Greasy Rings Among Lysines: Designing a Helical Binder for an ABM Domain

Some protein surfaces ask for one kind of chemistry. This one asks for two at once. Several phenylalanines sit exposed on a helix, offering the greasy contact that binders usually rely on, but lysines crowd around them, along with a histidine and a glutamate. A side chain that suits the rings may strand a charge, and one that suits a charge may waste a ring. Which should win at each position?

The target is an ABM domain-containing protein from Bacillaceae, and the binder is a 71-residue helical minibinder. Every structure and every verdict below comes from computed interface predictions, not from measured affinities.

Target sequence: MYIVTNTIRVKTGFGDELIARFKETKAIQEFEGFVRLELWRTEGVTEFEELKVCTTWDKKESFEAWFKSESFKKAHSGKKGKSGNVIGSDIHKYEVVVEHAAAVPVE
Starting binder sequence: SEEERDRAFTRFMQFFFHLEMEGLEDLVEIAQEAYDEFIRAWNAGESAEVLRRILRRHRRRAAEAARRRAQ

Co-folded model of the target and the binder:
């Protein structure tokens, strides 16, 4: 499995606005190879708020195909929102090399 | 190399998402133009050097736009 994170830093007080944008169903959920999206809030940060968008894919090629797709382009085209509350963001890419899951319940 | 192309792709993603998350109209326009050019070059199989040149040009455009806002 392949994981891509976007760590987003925003001015204090604007984290909930960003979180709200991720509560809506997104076209990414229908894309081939998509496994899950999680939005994480980093604890212990005091000078700003930090949120991490974690996307999980079956393989790296699935993520890359999504980033290059018309679905992605449409979702990120024509932005007219006012911002200035985003301090920065960072992208990181991970290959899952070991995984353990919860035991399957017996009937 | 393929590794150099992959690093250029990652750096482009970094640049694109940064501008899109800021959401300022002129930066978003730069990001969209950069996306179209970069992805076209990527799909055409252009070298890492060409890809880095595209990114460098649009990074300068974004920096220039940011300086104008500060004035």

In the starting design, the binder's first helix lays F9, F12, F16 and F17 against the target's F67, with F16 and F17 also reaching F72. Binder D6 pairs with target K60 and K93. From the second helix, binder Y35 covers F67, F72 and K73, while D36 forms a salt bridge with K73. Each mutant below is compared with the running best, which at first is this design.

The first mutant joins E20W + Q32F. On the binder's first helix, E20 rests on target H76; on the second, Q32 hydrogen-bonds to the backbone of H76 and touches S77. The pair is predicted to be harmless, with no real gain, so the running best stays. W20 now makes a hydrogen bond to the H76 backbone, and F32 lies on K73, H76 and S77. One hydrogen bond seems to stand in for another, which may be why little changes.

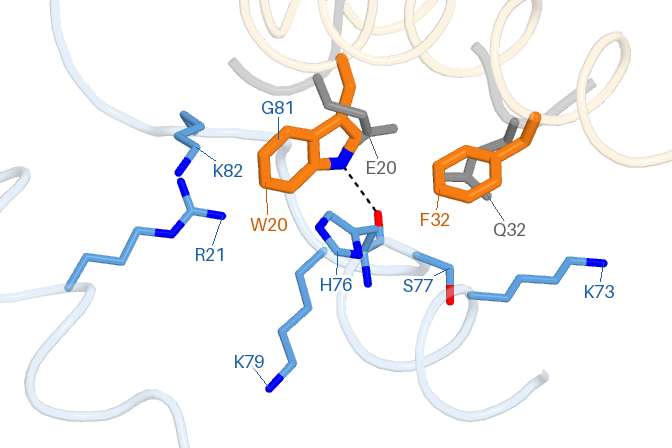
E20W and Q32F near target residues K73, H76 and S77, with the old side chains in gray, the new ones in orange and the target's residues in blue. Only one of the repeated predictions is pictured each time, with dashes for its possible hydrogen bonds; the text goes by what most predictions agree on, which may be fewer bonds.

Next comes M21V + Y35F. Binder M21, late in the first helix, touches target I8, L18 and V86. Y35, mid-way along the second, sits on F67, F72 and K73 and hydrogen-bonds to the backbone of F67 and K68. Predicted affinity falls, and the mutant is dropped. F35 keeps the ring contacts but has no hydroxyl, so its hydrogen bonds vanish; V21, being smaller, loses L18. Either could be the cost.

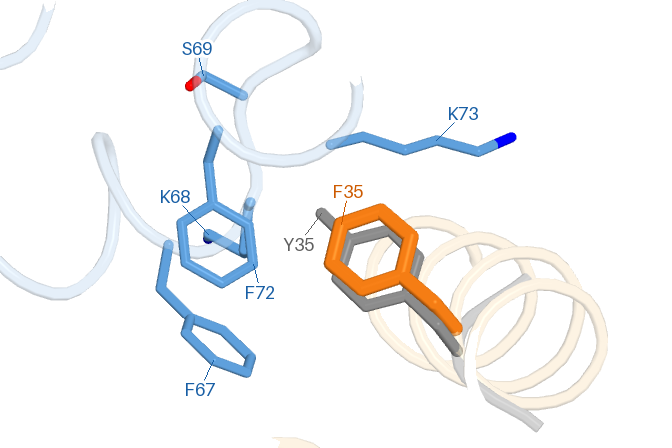
Y35F beside target residues F67, K68, F72 and K73.

M21Y tests the first of those positions alone, again replacing a methionine that touches I8, L18 and V86. It is computed to be neither favorable nor unfavorable, and the running best is unchanged. Y21 keeps I8 and L18, gives up V86, and adds R21 and F22 of the target, plus a hydrogen bond from its own backbone to R21. The exchange looks roughly even.

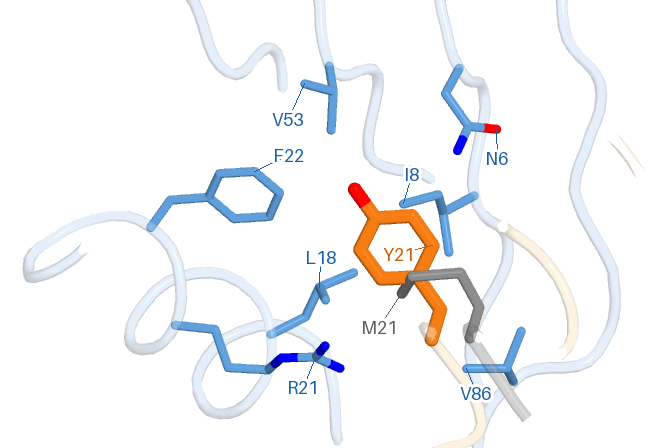
M21Y beside target residues I8, L18, R21 and F22.

F9M + Q14Y changes two first-helix positions. Binder F9 packs against target F67 and K68; Q14 lies on D90 and I91 and hydrogen-bonds to the I91 backbone. The pair is predicted to diminish binding and is not kept. M9 holds only F67, Y14 swaps its backbone hydrogen bond for one to D90, and nearby D6 loses its salt bridge with K93. The lost charge pairing may matter, but the two replacements can't be separated.

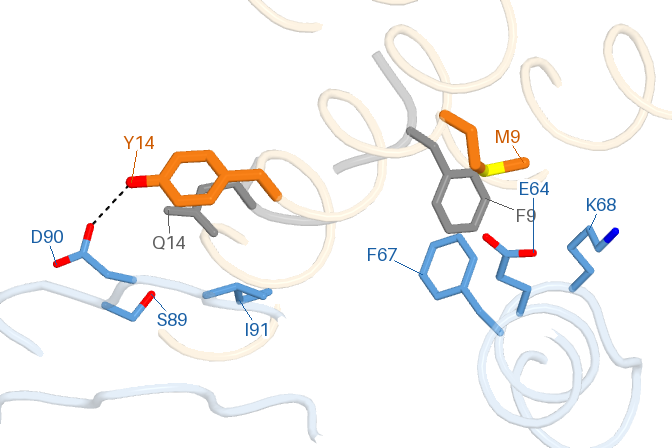
Q14Y and F9M beside target residues F67, K68, D90 and I91.

In E22L + Y35Q, binder E22 only grazes target S83 and V86, while Y35 has the ring contacts and backbone hydrogen bonds described above. The prediction is harmful, so the running best holds. L22 still makes only glancing contact. Q35 keeps a hydrogen bond to the F67 backbone but loses the one to K68, along with its packing on F67 and K73. A likely reason is that glutamine has no aromatic ring to offer the phenylalanines.

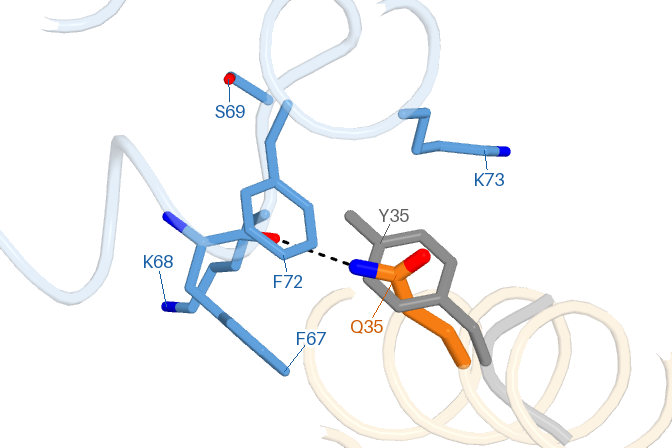
Y35Q beside target residues F67, K68, F72 and K73.

L24K changes the loop between the helices, where binder L24 leans on target S83. This replacement is predicted to be harmless, but it brings no benefit and is not carried forward. K24 merely brushes G84. Losing so small a contact would be expected to cost little.

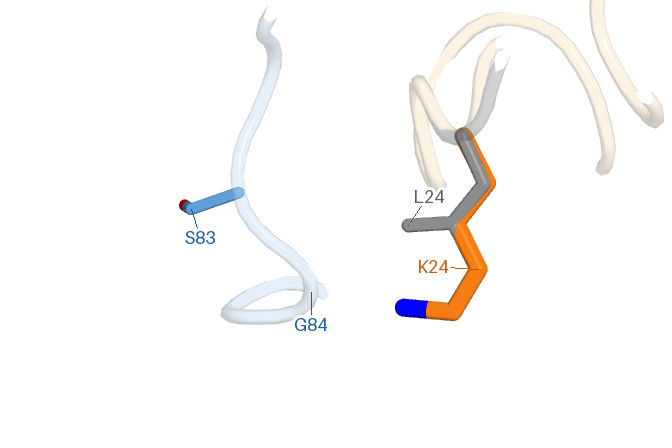
L24K beside target residues S83 and G84.

M13Q goes to the middle of the first helix, where binder M13 packs on target F63, F67 and K93. Predicted affinity rises by a large margin, and this mutant becomes the running best. Q13 hydrogen-bonds to both E64 and K93 while still resting on F67. D6 gives up its salt bridge with K93, yet the result is far better. The probable reason is polarity: glutamine can satisfy two charged neighbors that methionine cannot.

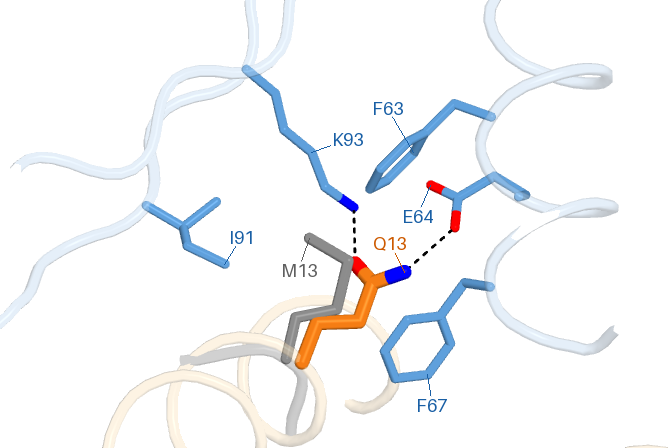
M13Q beside target residues F63, E64, F67 and K93.

E20Y + W42D builds on that. Binder E20 still packs on target H76, and W42, far along the second helix, hardly meets K68. Together the replacements are predicted to boost binding, and both are carried forward. Y20 stays on H76 and gains a hydrogen bond to the A75 backbone; D42 forms a salt bridge with K68, to which neighboring N43 now hydrogen-bonds as well. An acid facing a lysine is an obvious attraction, but the pair shares the credit.

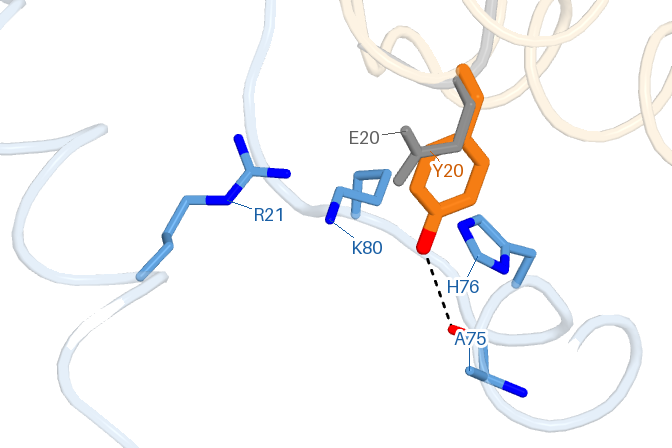
E20Y beside target residues A75 and H76.

F9L + Y35L + N43D changes three contact positions at once: F9 on target F67 and K68, Y35 on F67, F72 and K73, and N43, hydrogen-bonded to K68. The mutant is computed to be strongly unfavorable and is rejected. The model no longer places the binder with any confidence, so there are no new contacts to interpret. Two aromatic rings are lost together, and this mutant can't say which matters more.

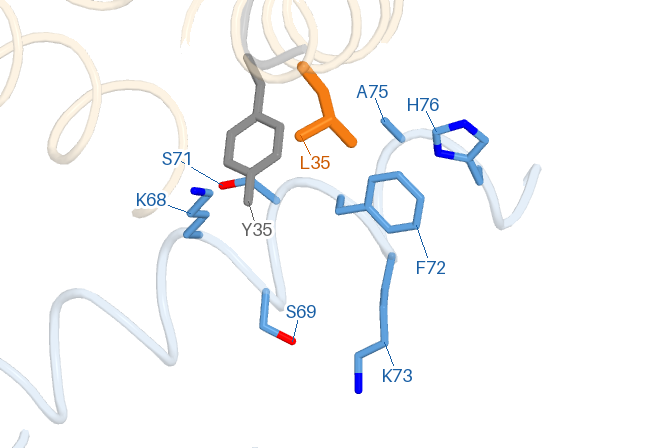
Y35L beside target residues K68, S71, F72 and K73.

Y35L alone asks part of that question, removing the same ring and the same backbone hydrogen bonds to F67 and K68. Predicted affinity falls steeply, and the running best stands. L35 touches only S71, while binder F16 and F17 both lose F72. Leucine is greasy, but it has neither the ring nor the hydroxyl of tyrosine, and the loss of both probably explains the damage.

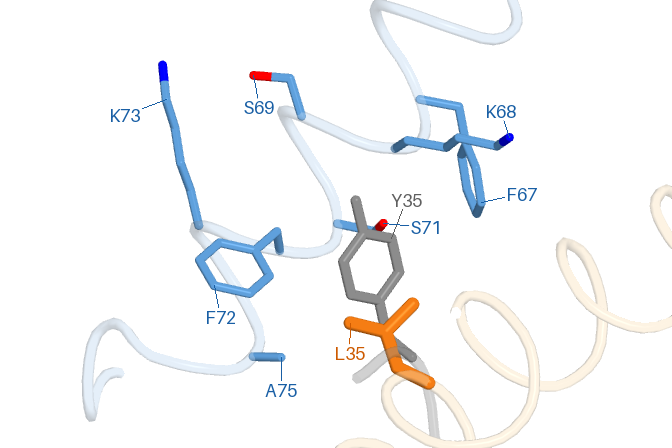
Y35L beside target residues F67, K68, S71, F72 and K73.

Q32F returns by itself, in a background that now has Y20. Binder Q32 hydrogen-bonds to the backbone of target H76. The replacement is predicted to be harmful, and it is set aside. F32 packs on H76, and Y20 picks up a hydrogen bond to that residue's backbone, but F16 loses its own contact with H76. Phenylalanine can't replace glutamine's hydrogen bond, a likely cost, though the contacts don't fully explain why the same change was tolerated beside W20.

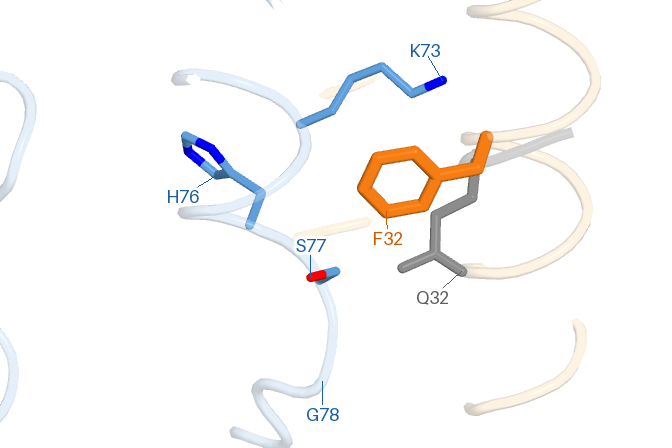
Q32F beside target residues K73, H76 and S77.

L24Y + Q32F + D42Y combines a loop change with two on the second helix. Binder L24 touches target S83, Q32 hydrogen-bonds to the H76 backbone, and D42 has its salt bridge with K68. Binding is again predicted to diminish, and none of the three is kept. Y24 reaches K82 and G84, F32 covers H76 and S77, and Y42 only skims K68. Tyrosine carries no charge to pair with that lysine, which may add to the cost of Q32F.

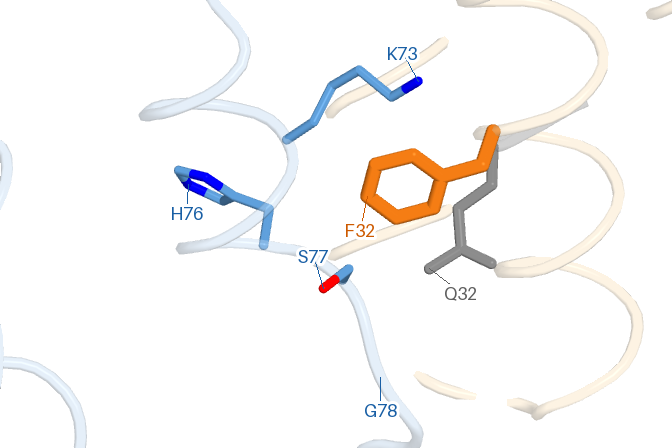
Q32F, from the mutant that also carries L24Y and D42Y, beside target residues K73, H76 and S77.

D6E + F16K + D36L alters two acids and a ring. Binder D6 forms a salt bridge with target K60, close to the like-charged E64; F16 packs on F72 and H76; D36 forms a salt bridge with K73. The trio is predicted to be severely harmful, and the running best survives. No reliable pose emerges. F16K puts a positive charge where a ring met a ring, and D36L deletes a charge pairing, so either is a plausible culprit.

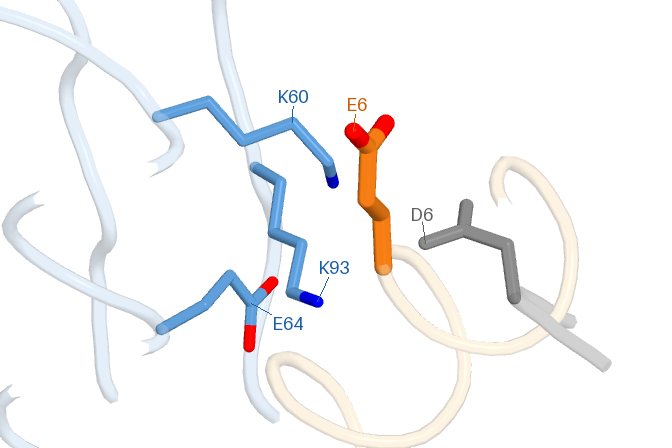
D6E, laid onto the earlier design's pose, beside target residues K60, E64 and K93.

M21Y + E22L + N43D brings back two replacements seen before in other company, and a third from a failed trio. Binder M21 touches target I8 and S89, E22 grazes K82, G84 and V86, and N43 hydrogen-bonds to K68. Predicted affinity rises, and all three are carried forward. Y21 packs on N6, I8 and F22; L22 settles on V86, with its backbone hydrogen-bonding to S83; D43 forms a second salt bridge with K68. Greasy contact and added charge pairing both fit the gain, but no single replacement can claim it.

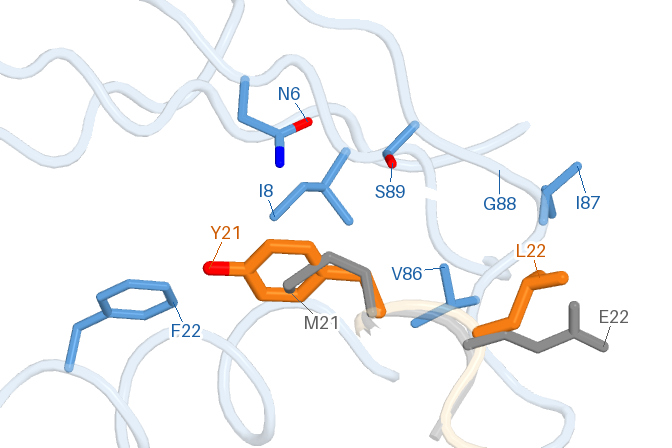
M21Y and E22L beside target residues N6, I8, F22 and V86.

F12H changes one ring in the first helix, where binder F12 packs on target F67. It is computed to be highly unfavorable and is discarded. H12 has no lasting contact with the target, and Y21 and L22 lose their hold on F22, V86 and S83. Histidine is more polar than phenylalanine, probably a poor match for F67.

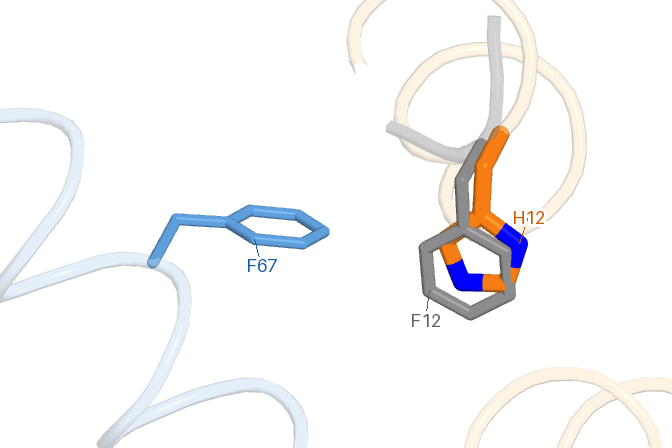
F12H beside target residue F67.

Q13K + F17I touches two productive positions. Binder Q13 hydrogen-bonds to target E64 and K93 and packs on F63 and F67; F17 packs on F67, F72 and I91. The pair is predicted to be very harmful, and the running best remains. The model finds no dependable pose. K13 would bring a positive charge near K93, and I17 would remove a ring, but their effects can't be told apart.

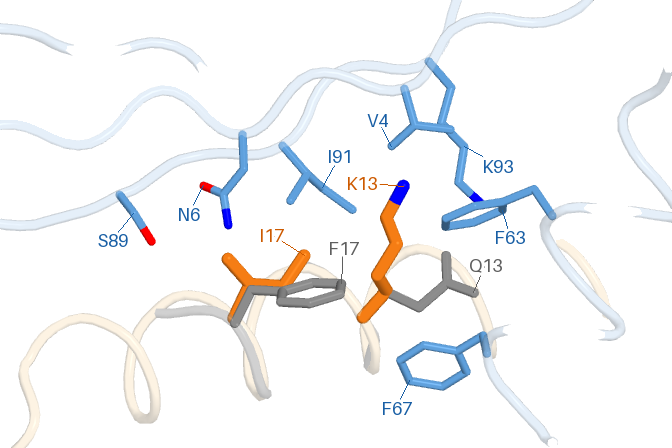
Q13K and F17I, laid onto the earlier design's pose, beside target residues F63, F67, I91 and K93.

F16L + E25Q pairs a ring on the first helix with an acid at the start of the second. Binder F16 packs on target F72 and H76, and E25 forms a salt bridge with K79. Predicted affinity drops sharply, so neither is adopted. L16 still meets F67 and F72 but loses H76, and Q25 has no stable contact. Losing the ring, the charge or both could be responsible.

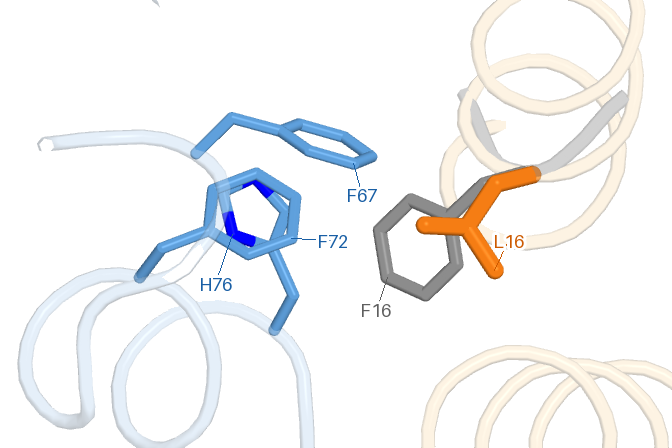
F16L beside target residues F67, F72 and H76.

The overall best is therefore the mutant that added M21Y, E22L and N43D to M13Q, E20Y and W42D. It is predicted to be far better than the start, with a confidently modelled interface.

Final binder sequence: SEEERDRAFTRFQQFFFHLYYLGLEDLVEIAQEAYDEFIRADDAGESAEVLRRILRRHRRRAAEAARRRAQ

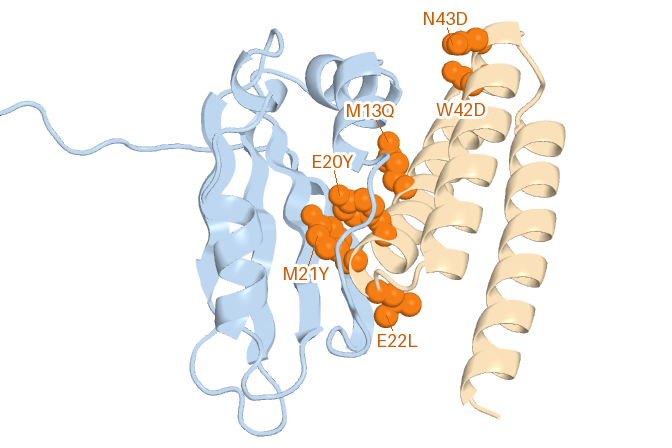
The whole final complex, with the target in pale blue, the binder in pale orange, and the side chains that differ from the start as orange spheres.

What does this target want from a binder? The predictions favor aromatic side chains over its F67 and F72. F12 and Y35 have the clearest support, since F12H and Y35L each do great damage alone. At 35, tyrosine's hydroxyl also appears useful, though Y35F was tried only alongside M21V. F9, F16 and F17 are best kept aromatic too, with less certainty, because their replacements always came in company.

Position 13, between target E64 and K93, favors a neutral polar side chain: glutamine beats methionine clearly, and lysine is a doubtful choice there. Position 32 favors glutamine, for its hydrogen bond to the H76 backbone. The target's lysines favor acids opposite them: D6 for K60, E25 for K79, D36 for K73, and D42 and D43 for K68. That fits the trials, but none tests one of these acids alone. Tyrosine at 20 and 21 and leucine at 22 belong to successful combinations, and M21Y alone made no difference. The loop at 24 seems forgiving, at least of lysine.

The things to avoid are trading a central ring for a smaller or more polar side chain, placing positive charge near the lysines, and giving up a hydrogen bond just to gain more greasy surface.